# Designing a minibinder against a bacterial DUF2442 domain-containing protein

Target sequence: MDLIPKVVQAVAGENFTVYAYFSDGTIRLLDAKPLLEKGGVFAPLQDAEFFSQRLTVLNDTVAWDVNGDRDPCACVDLDPCEIYESCPAVADPLREVI

Starting binder sequence: SIEELKAALKLFTAVKHLFKENPGAMKDAPKDIMRELRETRHEIKELAFEGNEEAKELLKEFQELFKEFMELIQ

A model of the two together, with the target as the first chain:
């Protein structure tokens, strides 16, 4: 059992949301809108195309690949503990599409 | 400030060495340690994105330290 939750996949949802898939099989739904309000390094996420196109996993967590080169140093990444503990667990959205 | 963030790098480097000598110490507060590391890295990252060249170099050093902590807590 990992002491820190580990994200293995991140999928963009509607309206600036992220489905974070953890290594233990749990899926958490993150509402990223509060992050967009912080500005600074988060400002690029306000662009819906950037939000969906740059979303990835770096540093074992939800991240946005700002420079397009998958640099874990330059990316914008989130605390996986905050996602795991604070976001609601949800069913896999890729299995519920009709 | 950049000087405070450089001091934080030195502090966390010392903490890393302590945890290498006492591996059990990480068990009690791994989330708190990683949270502090992320908060510090965020401050460095904001300065780097604003164009501070010292912060860009500091961010590279801090990222390597960050990786070492991630390995220690596994």
């Amino acid at each position: 059992m990992d002491l820190i939750p580990k994200v293995v996949q991140a999928v963009a949802g509607e309206n600036f949301t992220v489905y974070a898939y953890f290594s233990d099989g749990t899926i958490r739904l993150l509402d990223a809108k509060p992050l967009l309000e912080k500005g600074g390094v988060f400002a690029p996420l306000q662009d819906a195309e950037f939000f969906s196109q740059r979303l990835t996993v770096l540093n074992d967590t939800v991240a946005w690949d700002v420079n397009g080169d998958r640099d874990p140093c330059a990316c914008v990444d989130l605390d996986p503990c905050e996602i795991y503990e604070s976001c609601p667990a949800v069913a896999d959205p890729l299995r519920e599409v009709i | 400030s950049i000087e405070e963030l450089k001091a934080a790098l030195k502090l966390f480097t010392a903490v890393k060495h302590l945890f290498k000598e006492n591996p059990g110490a990480m068990k009690d507060a791994p989330k708190d340690i990683m949270r502090e590391l992320r908060e510090t890295r965020h401050e460095i990252k904001e300065l780097a994105f604003e164009g501070n060249e010292e912060a860009k170099e500091l961010l590279k050093e801090f990222q390597e330290l960050f990786k070492e902590f991630m390995e220690l807590i596994q």

Every structure and every effect on binding described here is a computed estimate, and none was measured.

## Binder helices 2 and 3 along target loops

The first candidate swapped M to A at position 34, E to A at 46 and Q to V at 63, and scored far below the starting design, the initial baseline. Binder M34 had rested against target I4, E46 had hydrogen-bonded to the backbone of target V41, and Q63 to target N59. No reliable binding arrangement emerged, perhaps because three separate footholds were altered at once.

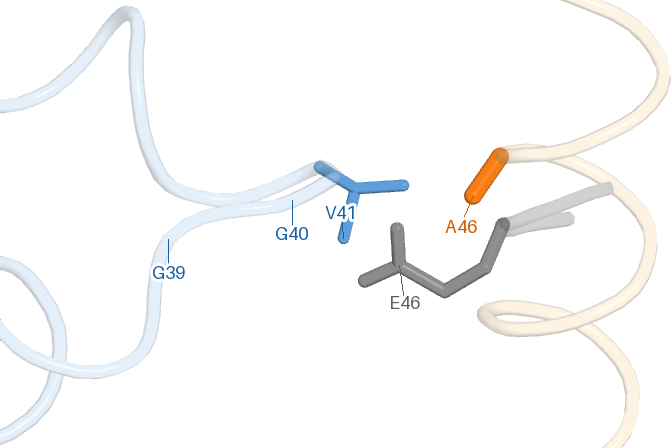
E to A at binder position 46 near target G39, G40 and V41, with the old side chain gray, the new one orange and target residues blue. Each close-up shows one of several predicted models, with close polar atoms joined by dashes; the text goes by what most predictions agree on, which may be fewer bonds.

Swapping R to L at position 41 and E to A at 46 was predicted to weaken binding. Leucine could not keep the arginine's salt bridge with target D77, and alanine only grazed target G40 and V41. Binder R35 gained a salt bridge with target D79, but M34, L59 and Q63 each lost an interaction, so the changes reached well beyond the swaps.

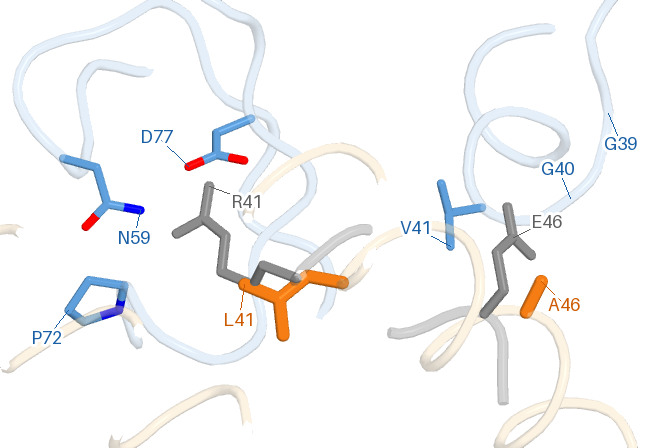
R to L at 41 and E to A at 46, with target G40, V41 and D77.

Next came R to Y at position 35 and Q to R at 63, a pair predicted to be strongly deleterious. Binder R35 had only brushed target D79, while Q63 had lain against target N59 and C73. A longer, charged residue may have fitted poorly there, but without a dependable model of the complex neither swap could be singled out.

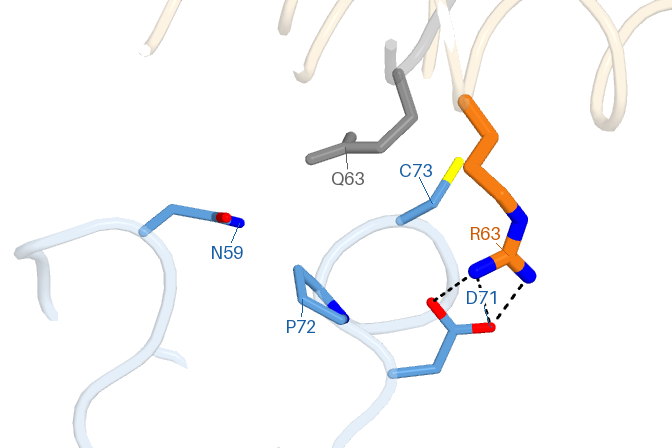
Q to R at 63, with target N59, P72 and C73.

A candidate with E to D at position 46, F to W at 49 and M to F at 70 was far inferior by the score. Binder D46 kept the hydrogen bond to the backbone of target V41 but lost the glutamate's packing, W49 reached target V66 as well as V41, and F70 lay against target I4 instead of N59. Binder K31 lost touch with I4, while R35, R38 and H42 gained interactions. These mixed changes did not account for so large a drop.

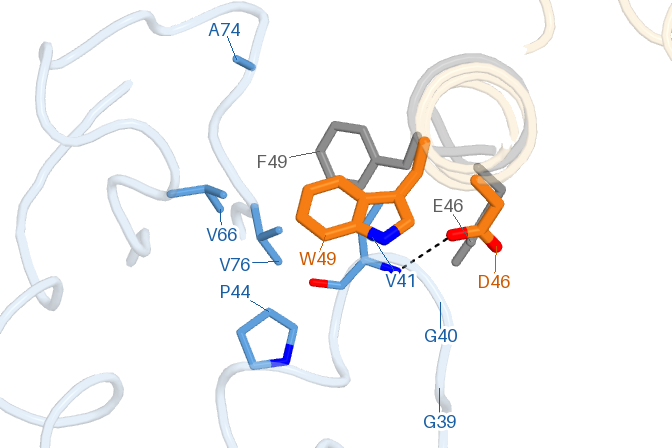
F to W at 49 and E to D at 46, with target G40, V41 and V66.

## Helix 2 and the target strand around C75

Swapping K to Y at position 31, R to L at 38 and K to V at 45 was predicted to destabilize the complex severely, and left its geometry uncertain. Binder K31 had formed a salt bridge with target E85, R38 had lain against target D79, and K45 had hydrogen-bonded to the backbone of target C75. Removing three positive charges probably suited this acidic surface badly.

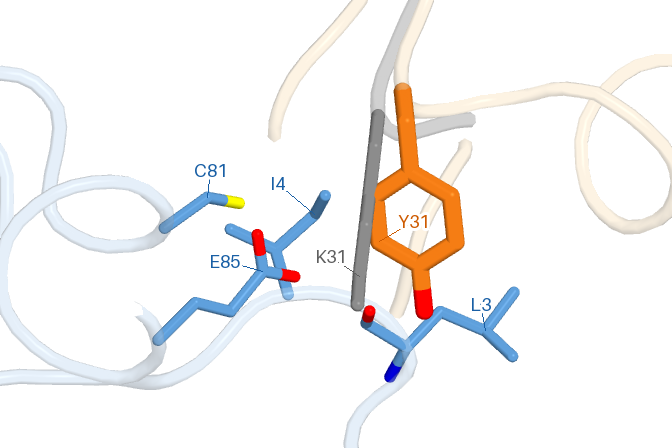
K to Y at 31, laid onto the earlier design's pose, with target I4, C81 and E85.

The candidate with L to H at position 9 and K to M at 45 scored above the baseline and replaced it. Position 9, in helix 1, had no lasting contact with the target either way. Binder M45 traded the lysine's hydrogen bond for packing against target V41, A74 and C75, a largely nonpolar patch suited to a flexible, uncharged chain. Binder R38 gained contact with target D77 and L78, and R41 bonded to the backbone of target P72, although E46 lost its hold on G40 and V41. Methionine was the likelier contributor, but it was not tested alone.

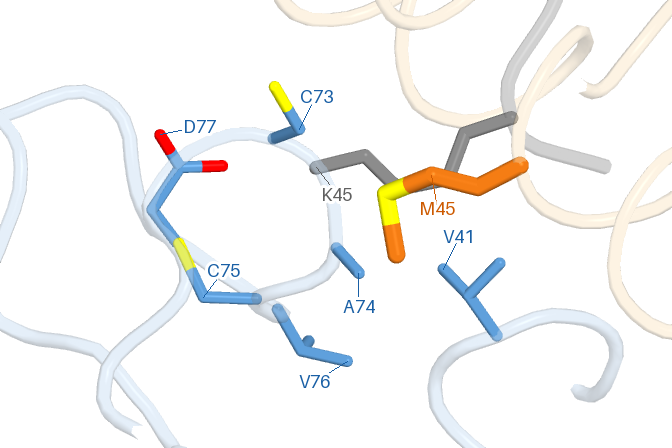
K to M at 45, with target V41, A74 and C75.

Putting glutamate at two sites, R to E at position 38 and F to E at 49, was predicted to weaken binding greatly. In the baseline, binder R38 formed a salt bridge with target D77 and lay along L78 and D79, while F49 covered target V66 and A74. No trustworthy arrangement was found. Plausibly one glutamate was repelled by the aspartates and the other mismatched a nonpolar patch.

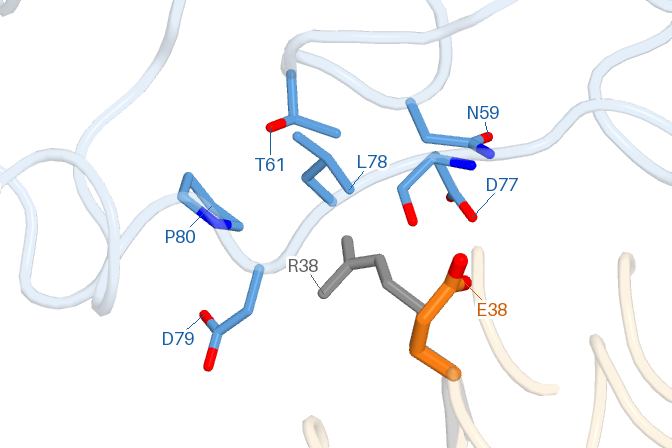
R to E at 38, laid onto the earlier design's pose, with target D77, L78 and D79.

The swaps K to N at position 31 and L to Y at 59 scored far below the baseline. Asparagine, short and neutral, could not reproduce the lysine's salt bridge with target E85, and tyrosine added bulk where leucine had met target C73. Either could have mattered, and the complex was too uncertain to tell.

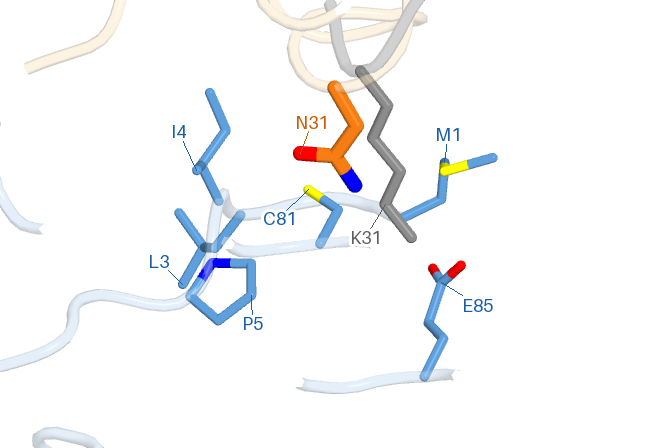
K to N at 31, with target I4, C81 and E85.

Three aromatic swaps, K to W at position 27, R to Y at 41 and H to F at 42, were predicted to be highly deleterious. Binder K27 had hardly met target L3, but R41 had bonded to the backbone of target P72, C73 and C75 and paired with D77. Binder H42 had hydrogen-bonded to both the side chain and backbone of D77, which phenylalanine cannot do. Losing this polar network may explain why the binder found no convincing placement.

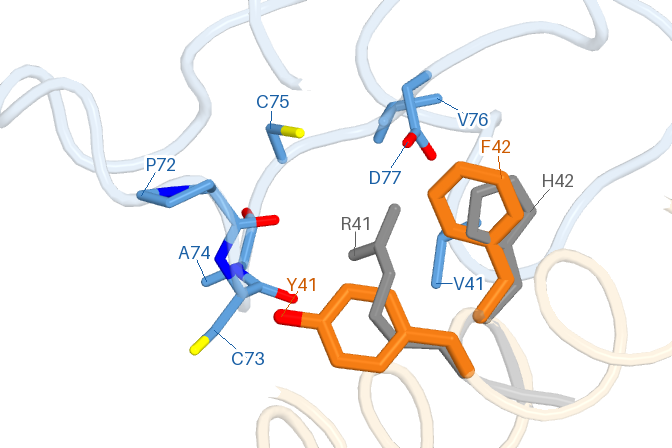
R to Y at 41 and H to F at 42, laid onto the earlier design's pose, with target P72, C73, C75 and D77.

## Contacts around target I4, N59 and D77

A candidate with K to R at position 27, K to Q at 67 and M to F at 70 was superior by the score and became the baseline. Binder R27 made no persistent contact, and Q67 only skimmed target N59. F70 left the methionine's partners, target N59 and D60, for the nonpolar I4, while binder K31 lost I4 and F66 lost N59. A ring against isoleucine was chemically reasonable, but the same contact had appeared in the much poorer fourth candidate, so the source of the gain stayed unclear.

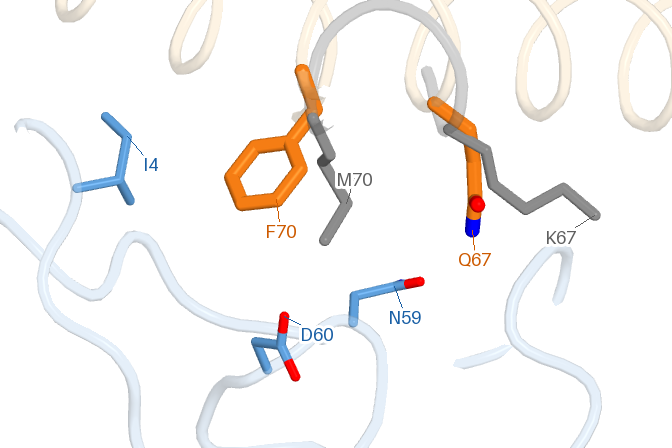
M to F at 70 and K to Q at 67, with target I4, N59 and D60.

Changing H to K at position 42, M to Y at 45 and E to N at 46 was predicted to destabilize the complex greatly, and no clear binding mode remained. Binder E46 had made only slight contact, whereas H42 had fitted against target V41, F42 and D77, and M45 against V41, A74 and C75. Lysine may have lacked the histidine's shape, and tyrosine may have been too bulky for the methionine's place.

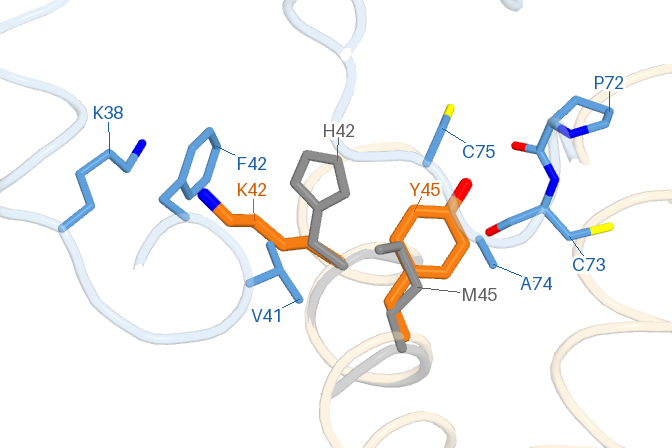
M to Y at 45 and H to K at 42, laid onto the earlier design's pose, with target V41, F42, A74 and C75.

R to Y at position 41 and H to F at 42 returned, now with F to V at 70, and the candidate was far inferior by the score. The side chain that had met target I4 shrank, and the binder again could not be placed reliably. Two large drops sharing the same pair of swaps suggested that the bonds from binder R41 and H42 to target D77 mattered.

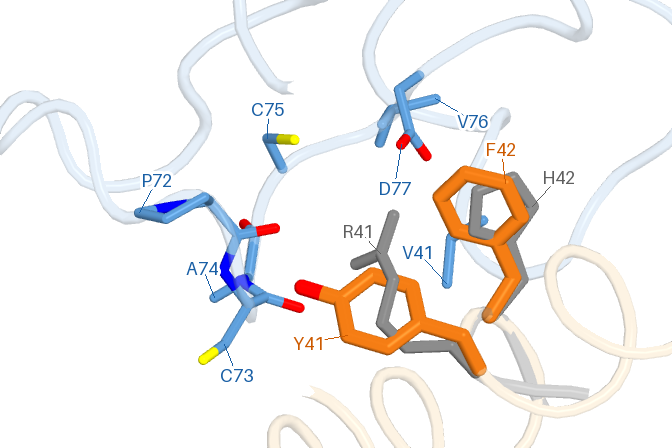
H to F at 42 and R to Y at 41, laid onto the earlier design's pose, with target V41, C75 and D77.

Swapping E to D at position 46 and Q to V at 63 was predicted to weaken binding. Binder D46 touched target G40, while V63 kept target C73 but gave up P72 and the hydrogen bond to N59. Binder R35 and F70 gained contacts, but H42, M45 and F49 lost target F42, C75 and V66 respectively, hinting at a looser fit along helix 2.

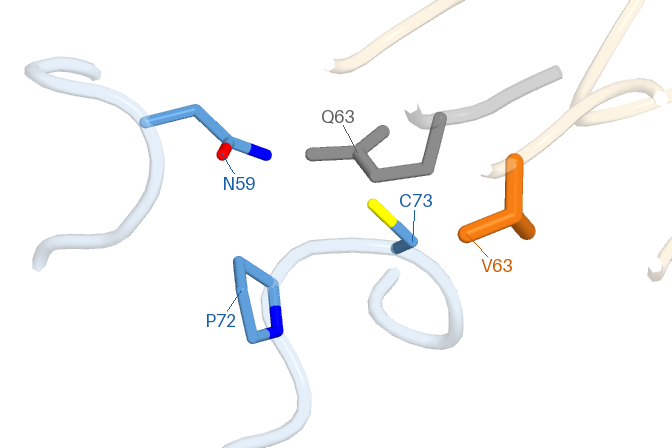
Q to V at 63, with target N59, P72 and C73.

## The ends and middle of helix 2

The combination of K to L at position 31, R to Y at 35 and R to V at 41 scored far below the baseline and gave no credible complex. It removed the side chains that formed salt bridges with target E85 and D77, along with a positive charge near target D79. As with the fifth candidate, lost charge complementarity was a likely cause.

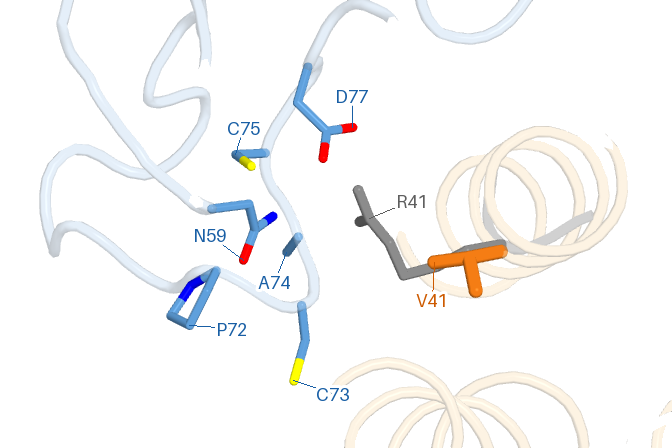
R to V at 41, laid onto the earlier design's pose, with target P72, C73, C75 and D77.

P to A at position 30, K to R at 31 and Q to V at 63 were together predicted to strengthen binding, and all three entered the baseline. Binder A30 settled against target L3, which the proline had no longer held. R31 kept target C81 and the E85 salt bridge and added a hydrogen bond to the L3 backbone, as arginine's broad charged tip allows. V63 lost the bond to N59 but stayed against P72 and C73. Binder M34, E46 and F70 gained contacts, while R41 lost its bonds to the target backbone. Since valine at 63 had also appeared in two poorer candidates, the swaps at 30 and 31 were the likelier source of the gain.

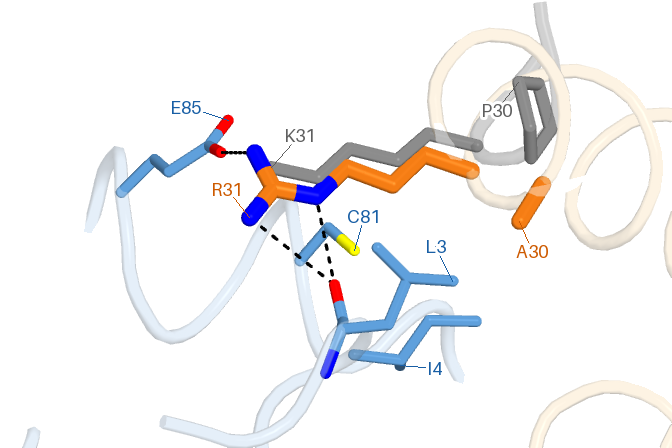
K to R at 31 and P to A at 30, with target L3, C81 and E85.

A candidate with F to W at position 49, E to A at 64 and E to R at 71 was predicted to be roughly neutral, and the baseline stayed. Binder W49 kept target V41 and exchanged A74 for V66 and V76, while R41 regained its bond to the backbone of target C75. Positions 64 and 71 remained out of contact. The patch seemed to accept the larger ring without clear benefit.

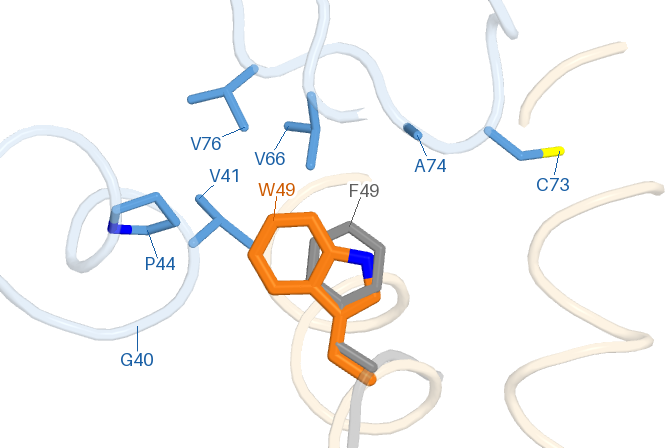
F to W at 49, with target V41, V66, A74 and V76.

## The final complex

The best design was the fifteenth candidate, which scored far above the start and had a confidently modelled interface. It carried H9, R27, A30, R31, M45, V63, Q67 and F70 as its changes.

Final binder sequence: SIEELKAAHKLFTAVKHLFKENPGAMRDAARDIMRELRETRHEIMELAFEGNEEAKELLKEFVELFQEFFELIQ

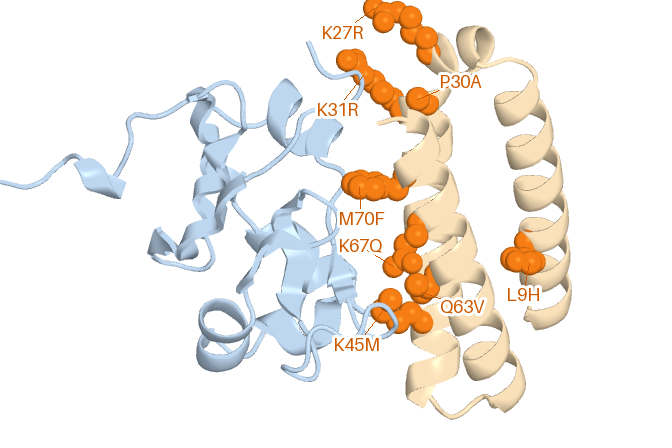
The whole final complex, with the target pale blue, the binder pale orange and side chains that differ from the start as orange spheres.

## What this target wants from a binder

The predictions favored a helix 2 that answered the target's acidic residues with positive charge: binder R31 at target E85, R35 at D79, and R38 and R41 at D77, with H42 hydrogen-bonding to D77 as well.

Around this polar core they favored nonpolar packing. Flexible M45 lay against target A74, C75 and V76, and an aromatic ring at 49 against V41. Binder A30, M34 and I73 covered target L3 and I4, L59 and V63 met C73, and F70 ended up against N59 and D60.

The predictions argued against neutral or acidic residues at binder positions 31, 38 and 41, against replacing H42, and against valine or tyrosine at 45. Every candidate that replaced E46 also scored lower, despite its modest final contact with target G40. Because all swaps came in groups, these preferences remain inferences rather than isolated effects.